Researcher: The target is the Fe-S cluster assembly iron-binding protein IscA from Actinomycetes.

Target sequence: MLTLTQTAAAVIRDIEGRSDLPTGTGVRIAANADGGLDLELRPAPEAGDQVVDDAGAVLFLEADAAAMLDDKELDAAVDPAGSVRFAVTEQEQDGRPSDNGRPH

Starting minibinder: NPNEPGGGAIRIRLRFTKDGETLYVTLWVTVEGERRRFRMVLRAPKGFKFTVFDFLSILFNLLYLTLQIIYAVRRLRQ

Predicted complex (target, then binder):
Amino acid sequence: MLTLTQTAAAVIRDIEGRSDLPTGTGVRIAANADGGLDLELRPAPEAGDQVVDDAGAVLFLEADAAAMLDDKELDAAVDPAGSVRFAVTEQEQDGRPSDNGRPH
Amino acid sequence: NPNEPGGGAIRIRLRFTKDGETLYVTLWVTVEGERRRFRMVLRAPKGFKFTVFDFLSILFNLLYLTLQIIYAVRRLRQ
């Protein structure tokens, strides 16, 4: 299933813990009919969603989105100016080491 | 779902052209009961195509940036 680094989880917890959001709010990711992805803040998962709770960061993944993201990791970095940047990498898979050899 | 196009305070939709070179972004934001929609067009650099990695990264970066702007504006309105 999709995993989060410690930094990504911390940023997502901060997003979800805003005082004007309902308790239980998570980030929902769903495949859309246009071949892309939707993101939305939701107070609860939809029926059939995969629920990712990684160190208190909560994601709701629609079934097609869950399958697309099954071997992925969401990372985040905070630069010296305080800006946050999210990035995605592949998890370890059969036949490849942890760095997977992906070039820049 | 007409009651959920904003999915709460924020919703972001990404789609791309079938050649993968252009990404269309729609952002819905609800602030104090008013819902606004913003559209953006992103073009891939020459020889590059958008992937699912880019979608997820773009979604979370846009979410974070949008929230930063909203909360900054709220602080200034105090």
């Amino acid at each position: 299933m999709l995993t989060l680094t410690q930094t990504a989880a911390a940023v997502i917890r901060d997003i979800e813990g805003r005082s004007d959001l309902p308790t239980g709010t998570g980030v929902r990711i769903a495949a859309n009919a246009d071949g892309g992805l939707d993101l939305e803040l939701r107070p609860a998962p939809e029926a059939g969603d995969q629920v990712v709770d990684d160190a208190g960061a909560v994601l709701f993944l629609e079934a097609d989105a869950a399958a697309m993201l099954d071997d992925k990791e969401l990372d985040a970095a905070v630069d010296p100016a305080g800006s946050v940047r999210f990035a995605v990498t592949e998890q370890e898979q059969d036949g490849r080491p942890s760095d997977n050899g992906r070039p820049h | 779902n007409p009651n959920e196009p904003g999915g709460g305070a924020i919703r972001i939709r990404l789609r791309f052209t079938k050649d993968g070179e252009t990404l269309y972004v729609t952002l819905w934001v609800t602030v104090e009961g008013e819902r606004r929609r913003f559209r953006m067009v992103l073009r891939a650099p020459k020889g590059f195509k958008f992937t699912v990695f880019d979608f997820l990264s773009i979604l979370f970066n846009l979410l974070y940036l949008t929230l930063q702007i909203i909360y900054a504006v709220r602080r200034l309105r105090q």

All structures and binding outcomes here are computed, not measured.

What's the binding outcome of G7M in the binder?

Modeller: No meaningful shift is predicted. Neither glycine nor methionine makes a lasting target contact from this loop position. The starting design remains the current lead.

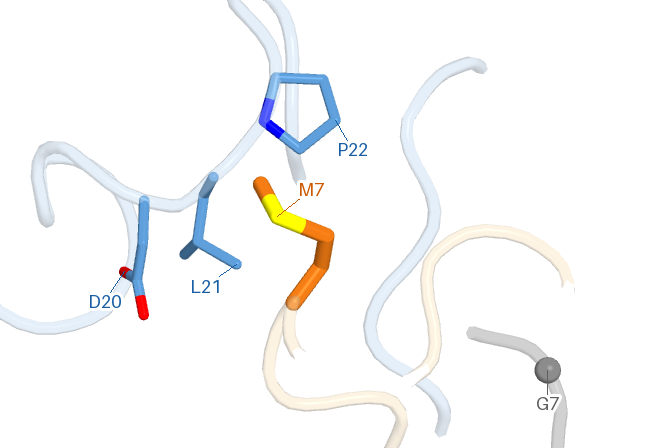
G7M with target D20, L21 and P22, showing the old side chain in gray, the new in orange and target residues in blue. Throughout, dashed lines are the polar contacts of just the one model drawn; the discussion ignores those that don't recur across predictions.

Researcher: Does L56A improve recognition of the target?

Modeller: No, predicted recognition is unaffected. In the binder's first helix, leucine rests against target L69, L74 and V88. Alanine reaches only V88, so the other contacts seem dispensable. The current lead keeps L56.

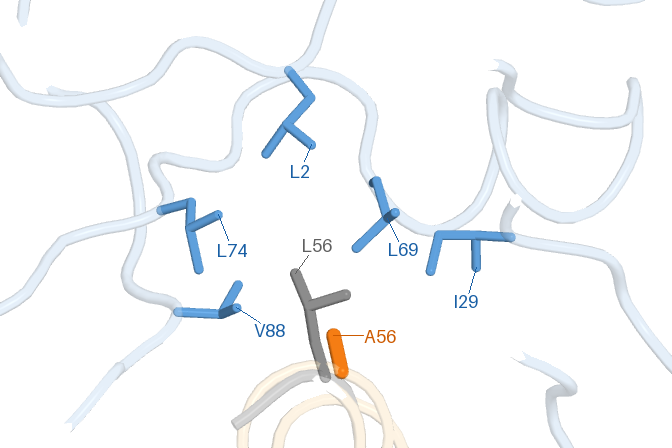
L56A with target L69, L74 and V88.

Researcher: Is N61W an upgrade over the current lead?

Modeller: No, it's a predicted downgrade. This helix asparagine lies against target R85 and F86 and hydrogen-bonds to the F86 backbone. Tryptophan only grazes target V84 and F86. Although binder S57 picks up a bond to that backbone, a small polar side chain appears to fit position 61 better.

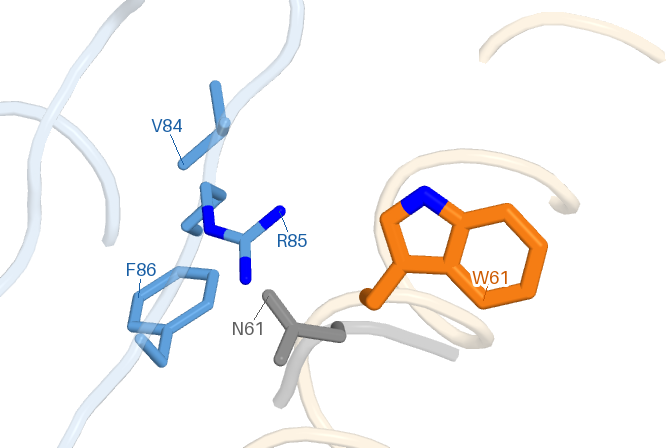
N61W with target V84, R85 and F86.

Researcher: Does G7D weaken or strengthen the association?

Modeller: Neither, as modelled. Aspartate brushes target E40 where the loop glycine had no stable contact, apparently too little to matter.

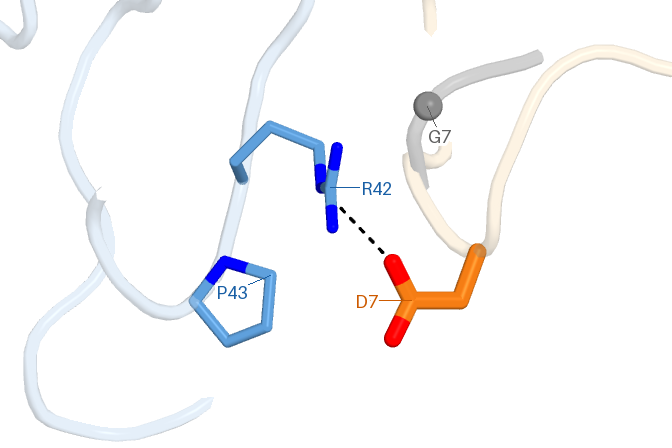
G7D with target R42 and P43.

Researcher: Say we put I12Y into the binder. Gain, loss or no real change?

Modeller: A predicted loss. In the binder's first strand, either residue pairs with the backbone of target L39 and packs against that leucine, so the contacts don't explain the drop.

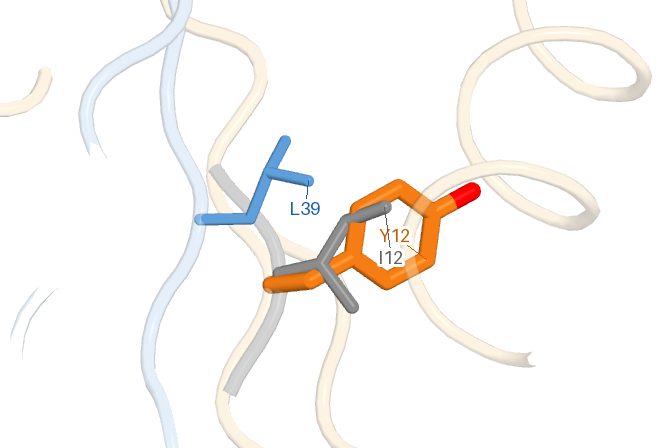
Binder I12Y with target L39.

Researcher: What does G7A do to binding?

Modeller: Nothing meaningful, by prediction. Alanine adds only a glancing touch on target L41. Like methionine and aspartate, it offers this loop no advantage, and glycine stays.

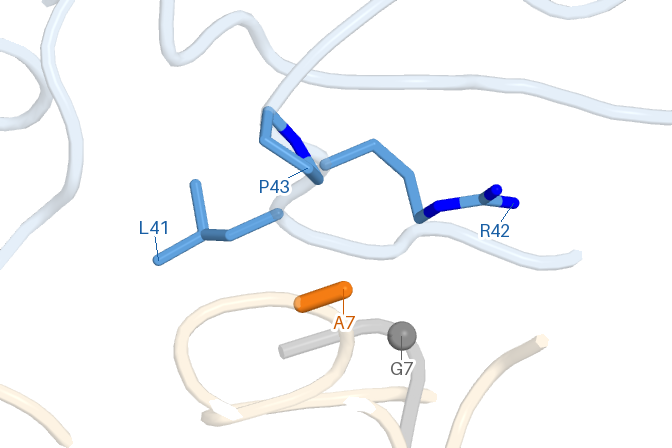
G7A with target L41, R42 and P43.

Researcher: Does F60H confer better recognition?

Modeller: No, predicted recognition is far worse. From the helix, phenylalanine nestles among target I12, V27, I29, L39, L59, L74 and F86. The histidine variant can't be placed reliably, so its contacts are unknown. A smaller, polar ring probably suits that hydrophobic pocket poorly.

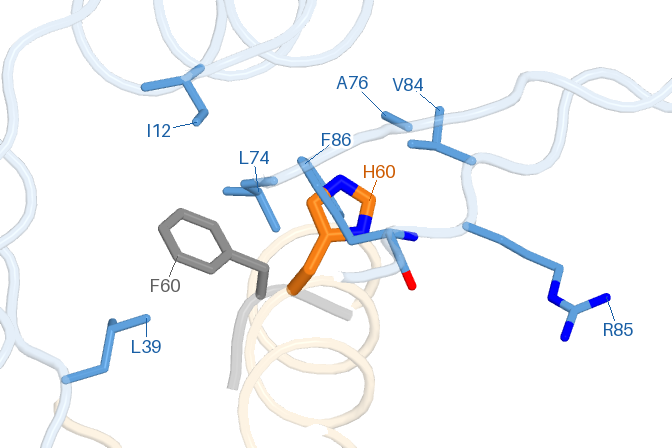
F60H laid onto the earlier pose, with target I12, L39, L74 and F86.

Researcher: Would F53E be an upgrade for binding?

Modeller: Yes, a predicted upgrade, and it becomes the current lead. This helix phenylalanine lies against target K72, V88 and E90. Glutamate keeps the K72 and V88 contacts and forms a salt bridge to K72, though it sits near the like charge of E90. The benefit could come from the bridge or from taking a bulky ring out of charged surroundings.

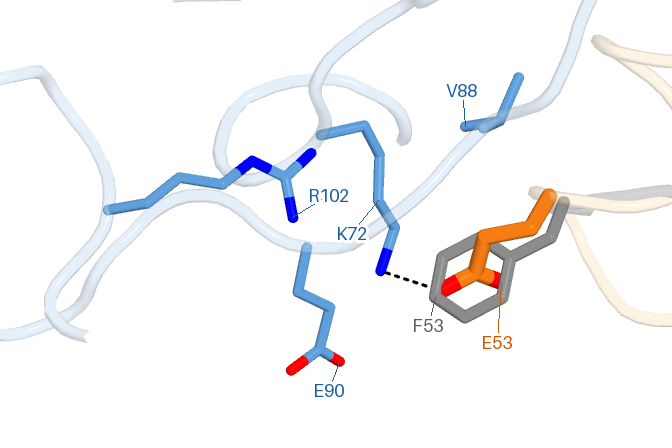
F53E with target K72, V88 and E90.

Researcher: Is the association weaker or stronger with L14M?

Modeller: Neither, in the prediction. Both residues hydrogen-bond to target N32 and L37 through the strand's backbone, which methionine leaves intact. Contacts elsewhere come and go with no net effect, and leucine stays.

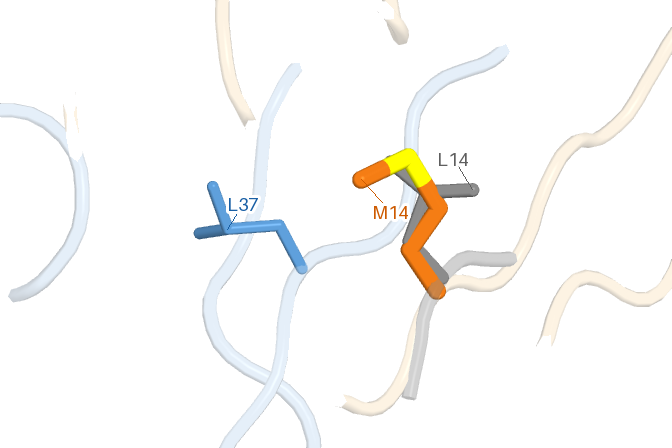
L14M with target L37.

Researcher: Suppose it's L14P instead. Gain, loss or no real change?

Modeller: A large predicted loss. Proline keeps the bond to target N32 and touches target L37, but the backbone pairing with L37 disappears. Proline has no amide hydrogen to donate, which probably explains why it fails where methionine is tolerated. Binder V52 and L59 also lose contact with target M68 and L37, respectively.

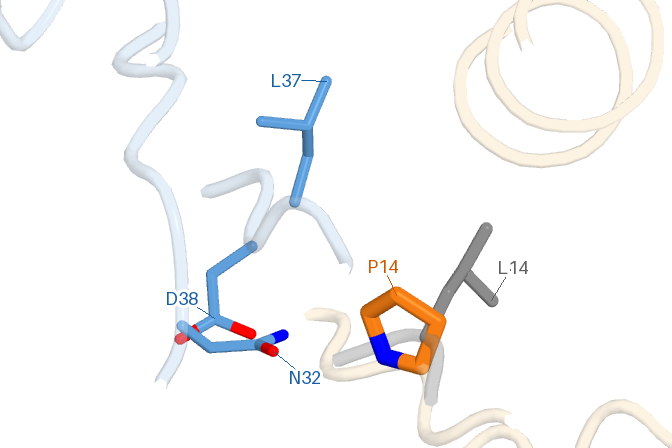
L14P with target N32, L37 and D38.

Researcher: How does binding fare with A9S?

Modeller: No meaningful shift is expected. Both small residues merely skim target L21 and L41 from the strand. Binder I12 and F16 gain packing with target L39 and G35, respectively, without evident benefit, so alanine stays.

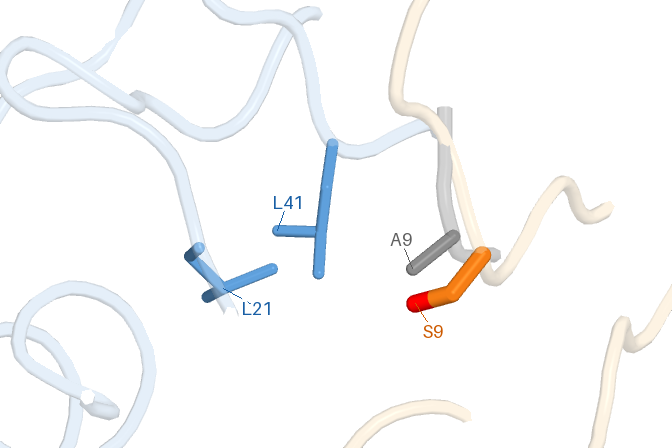
A9S with target L21 and L41.

Researcher: Does I10K improve recognition?

Modeller: No, modelled recognition worsens sharply. Isoleucine pairs backbone to backbone with target L41, whereas lysine only grazes target L21, and the binder shifts. Target L39 now pairs with binder L14 instead of I12, and binder R11 loses its salt bridge to target D38. A long, charged side chain here seems to push the strand out of register.

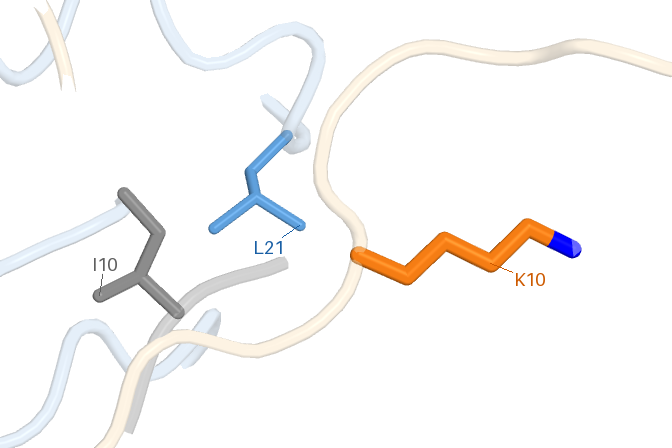
I10K with target L21.

Researcher: Is L63M a step up from the current lead?

Modeller: No, it's a sideways move in predicted binding. The helix leucine contacts target I15, L39 and L41, while methionine contacts target V27 and L39. One set of hydrophobic contacts seems to stand in for another, and leucine is retained.

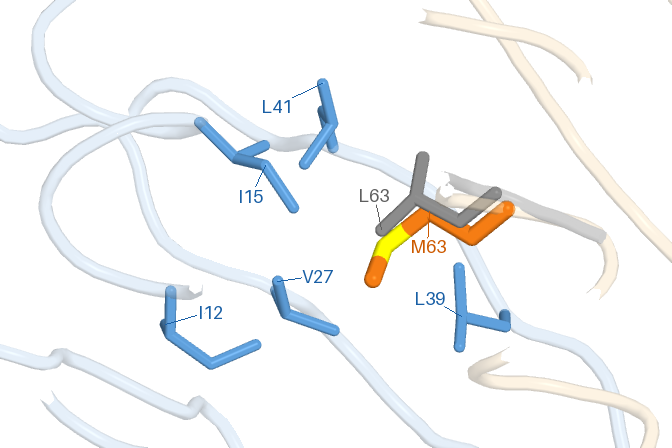
L63M with target I15, V27, L39 and L41.

Researcher: Does E53A weaken or strengthen the association?

Modeller: Neither, as computed. Alanine keeps only the contact with target V88, shedding both the salt bridge to target K72 and the like charge beside target E90. Those effects may cancel, and the earlier gain may owe more to removing phenylalanine than to adding a charge. The current lead keeps E53.

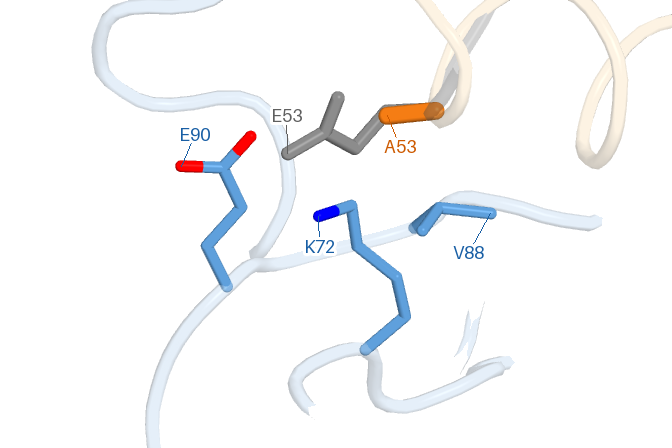
E53A with target K72, V88 and E90.

Researcher: Say we introduce Y71F. Gain, loss or no real change?

Modeller: No real change is predicted. The helix tyrosine leans on target R18, which phenylalanine hardly reaches. Neither that packing nor the hydroxyl looks essential, though tyrosine stays.

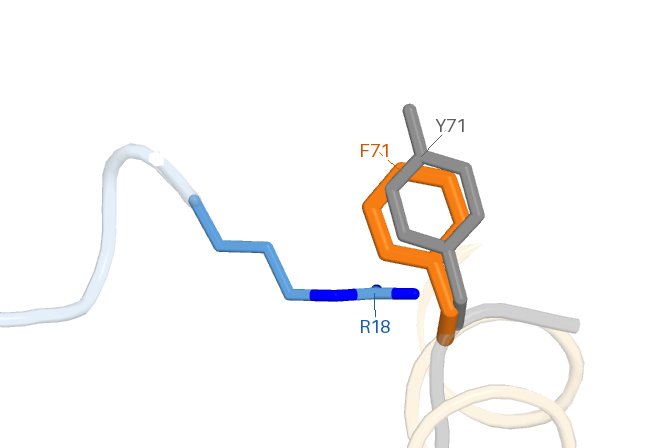
Y71F with target R18.

Researcher: What's the binding outcome of the G8V trial?

Modeller: A predicted improvement, so it joins F53E in the current lead. At the start of the strand, glycine scarcely meets target L41. Valine packs against target D20, and binder I12 gains packing with target L39. Besides adding contact surface, a beta-branched residue may steady the strand.

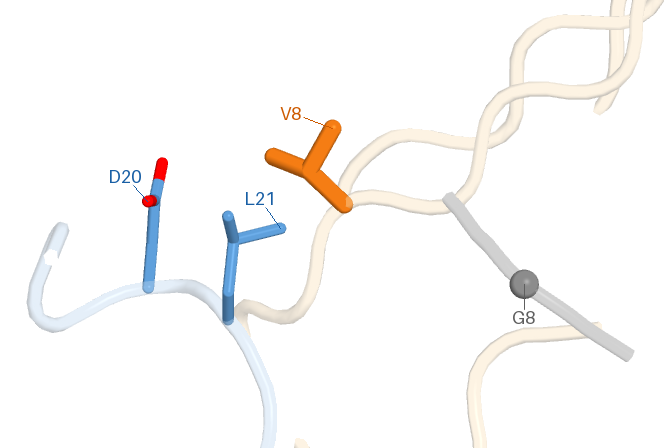
G8V with target D20 and L21.

Researcher: Does R15S confer improved recognition?

Modeller: No, computed recognition is about the same. Either residue sits against target D34 from the strand, suggesting that arginine's length and charge add little here. The substitution isn't carried forward.

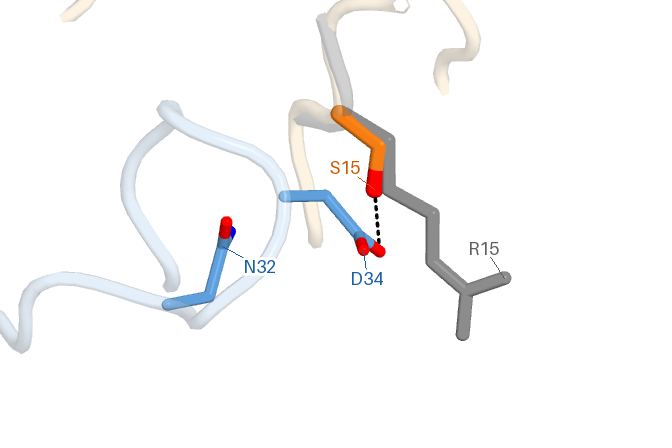
R15S with target N32 and D34.

Researcher: Is F16P an upgrade over the current lead?

Modeller: Yes, it's a predicted upgrade, and it is kept. Phenylalanine only brushes target D34 and G35, while proline settles against both and target G36. Its compact ring may fit this glycine-rich stretch more closely. Unlike binder L14, F16 has no backbone hydrogen bond with the target for proline to break.

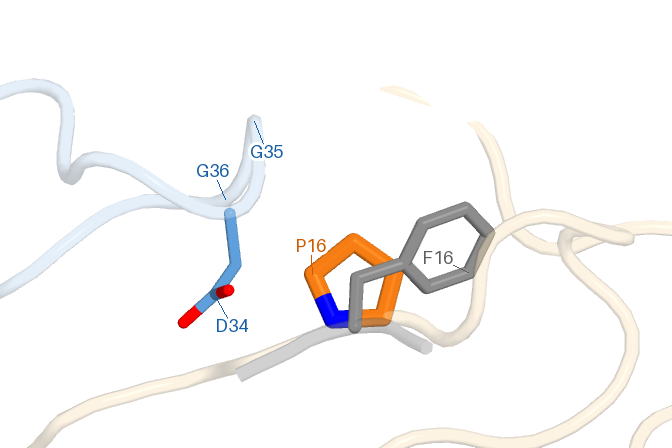
F16P with target D34, G35 and G36.

Researcher: Which design ranks best overall?

Modeller: G8V+F16P+F53E, with a confidently modelled interface and far better predicted binding than the start.

Its sequence: NPNEPGGVAIRIRLRPTKDGETLYVTLWVTVEGERRRFRMVLRAPKGFKFTVEDFLSILFNLLYLTLQIIYAVRRLRQ

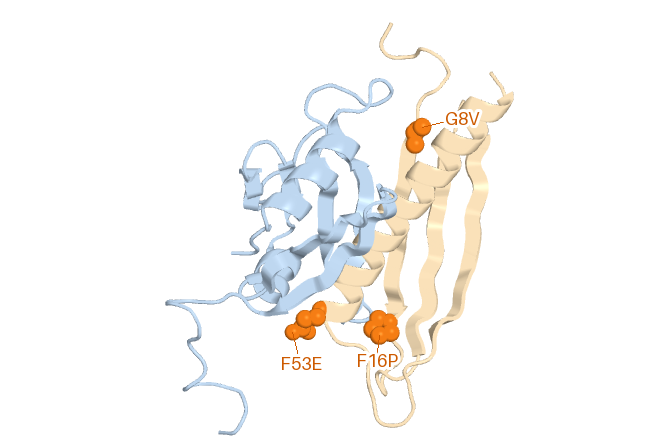
The whole complex, with the target in pale blue, the binder in pale orange and the G8V+F16P+F53E side chains as orange spheres.

Researcher: What does this target want from a binder?

Modeller: The predictions favor a strand that pairs with the target's backbone and a helix that covers its hydrophobic surface.

On the strand, binder I10, I12 and L14 pair with target L41, L39 and L37, respectively. Aliphatic side chains suit these positions, with methionine tolerated at 14. Lysine at 10, tyrosine at 12 and proline at 14 are best avoided. On either side of that stretch, valine is favored at 8 and proline at 16.

On the helix, the predictions favor phenylalanine over histidine at 60, in the hydrophobic pocket, and hydrogen-bonding asparagine over bulky tryptophan at 61. At 53, beside target K72 and E90, glutamate or alanine is preferred to phenylalanine. Binder L59, Y64 and L67 add hydrophobic contacts whose importance is untested, while the substitutions tried at binder positions 7, 9, 15, 56, 63 and 71 leave predicted binding about the same.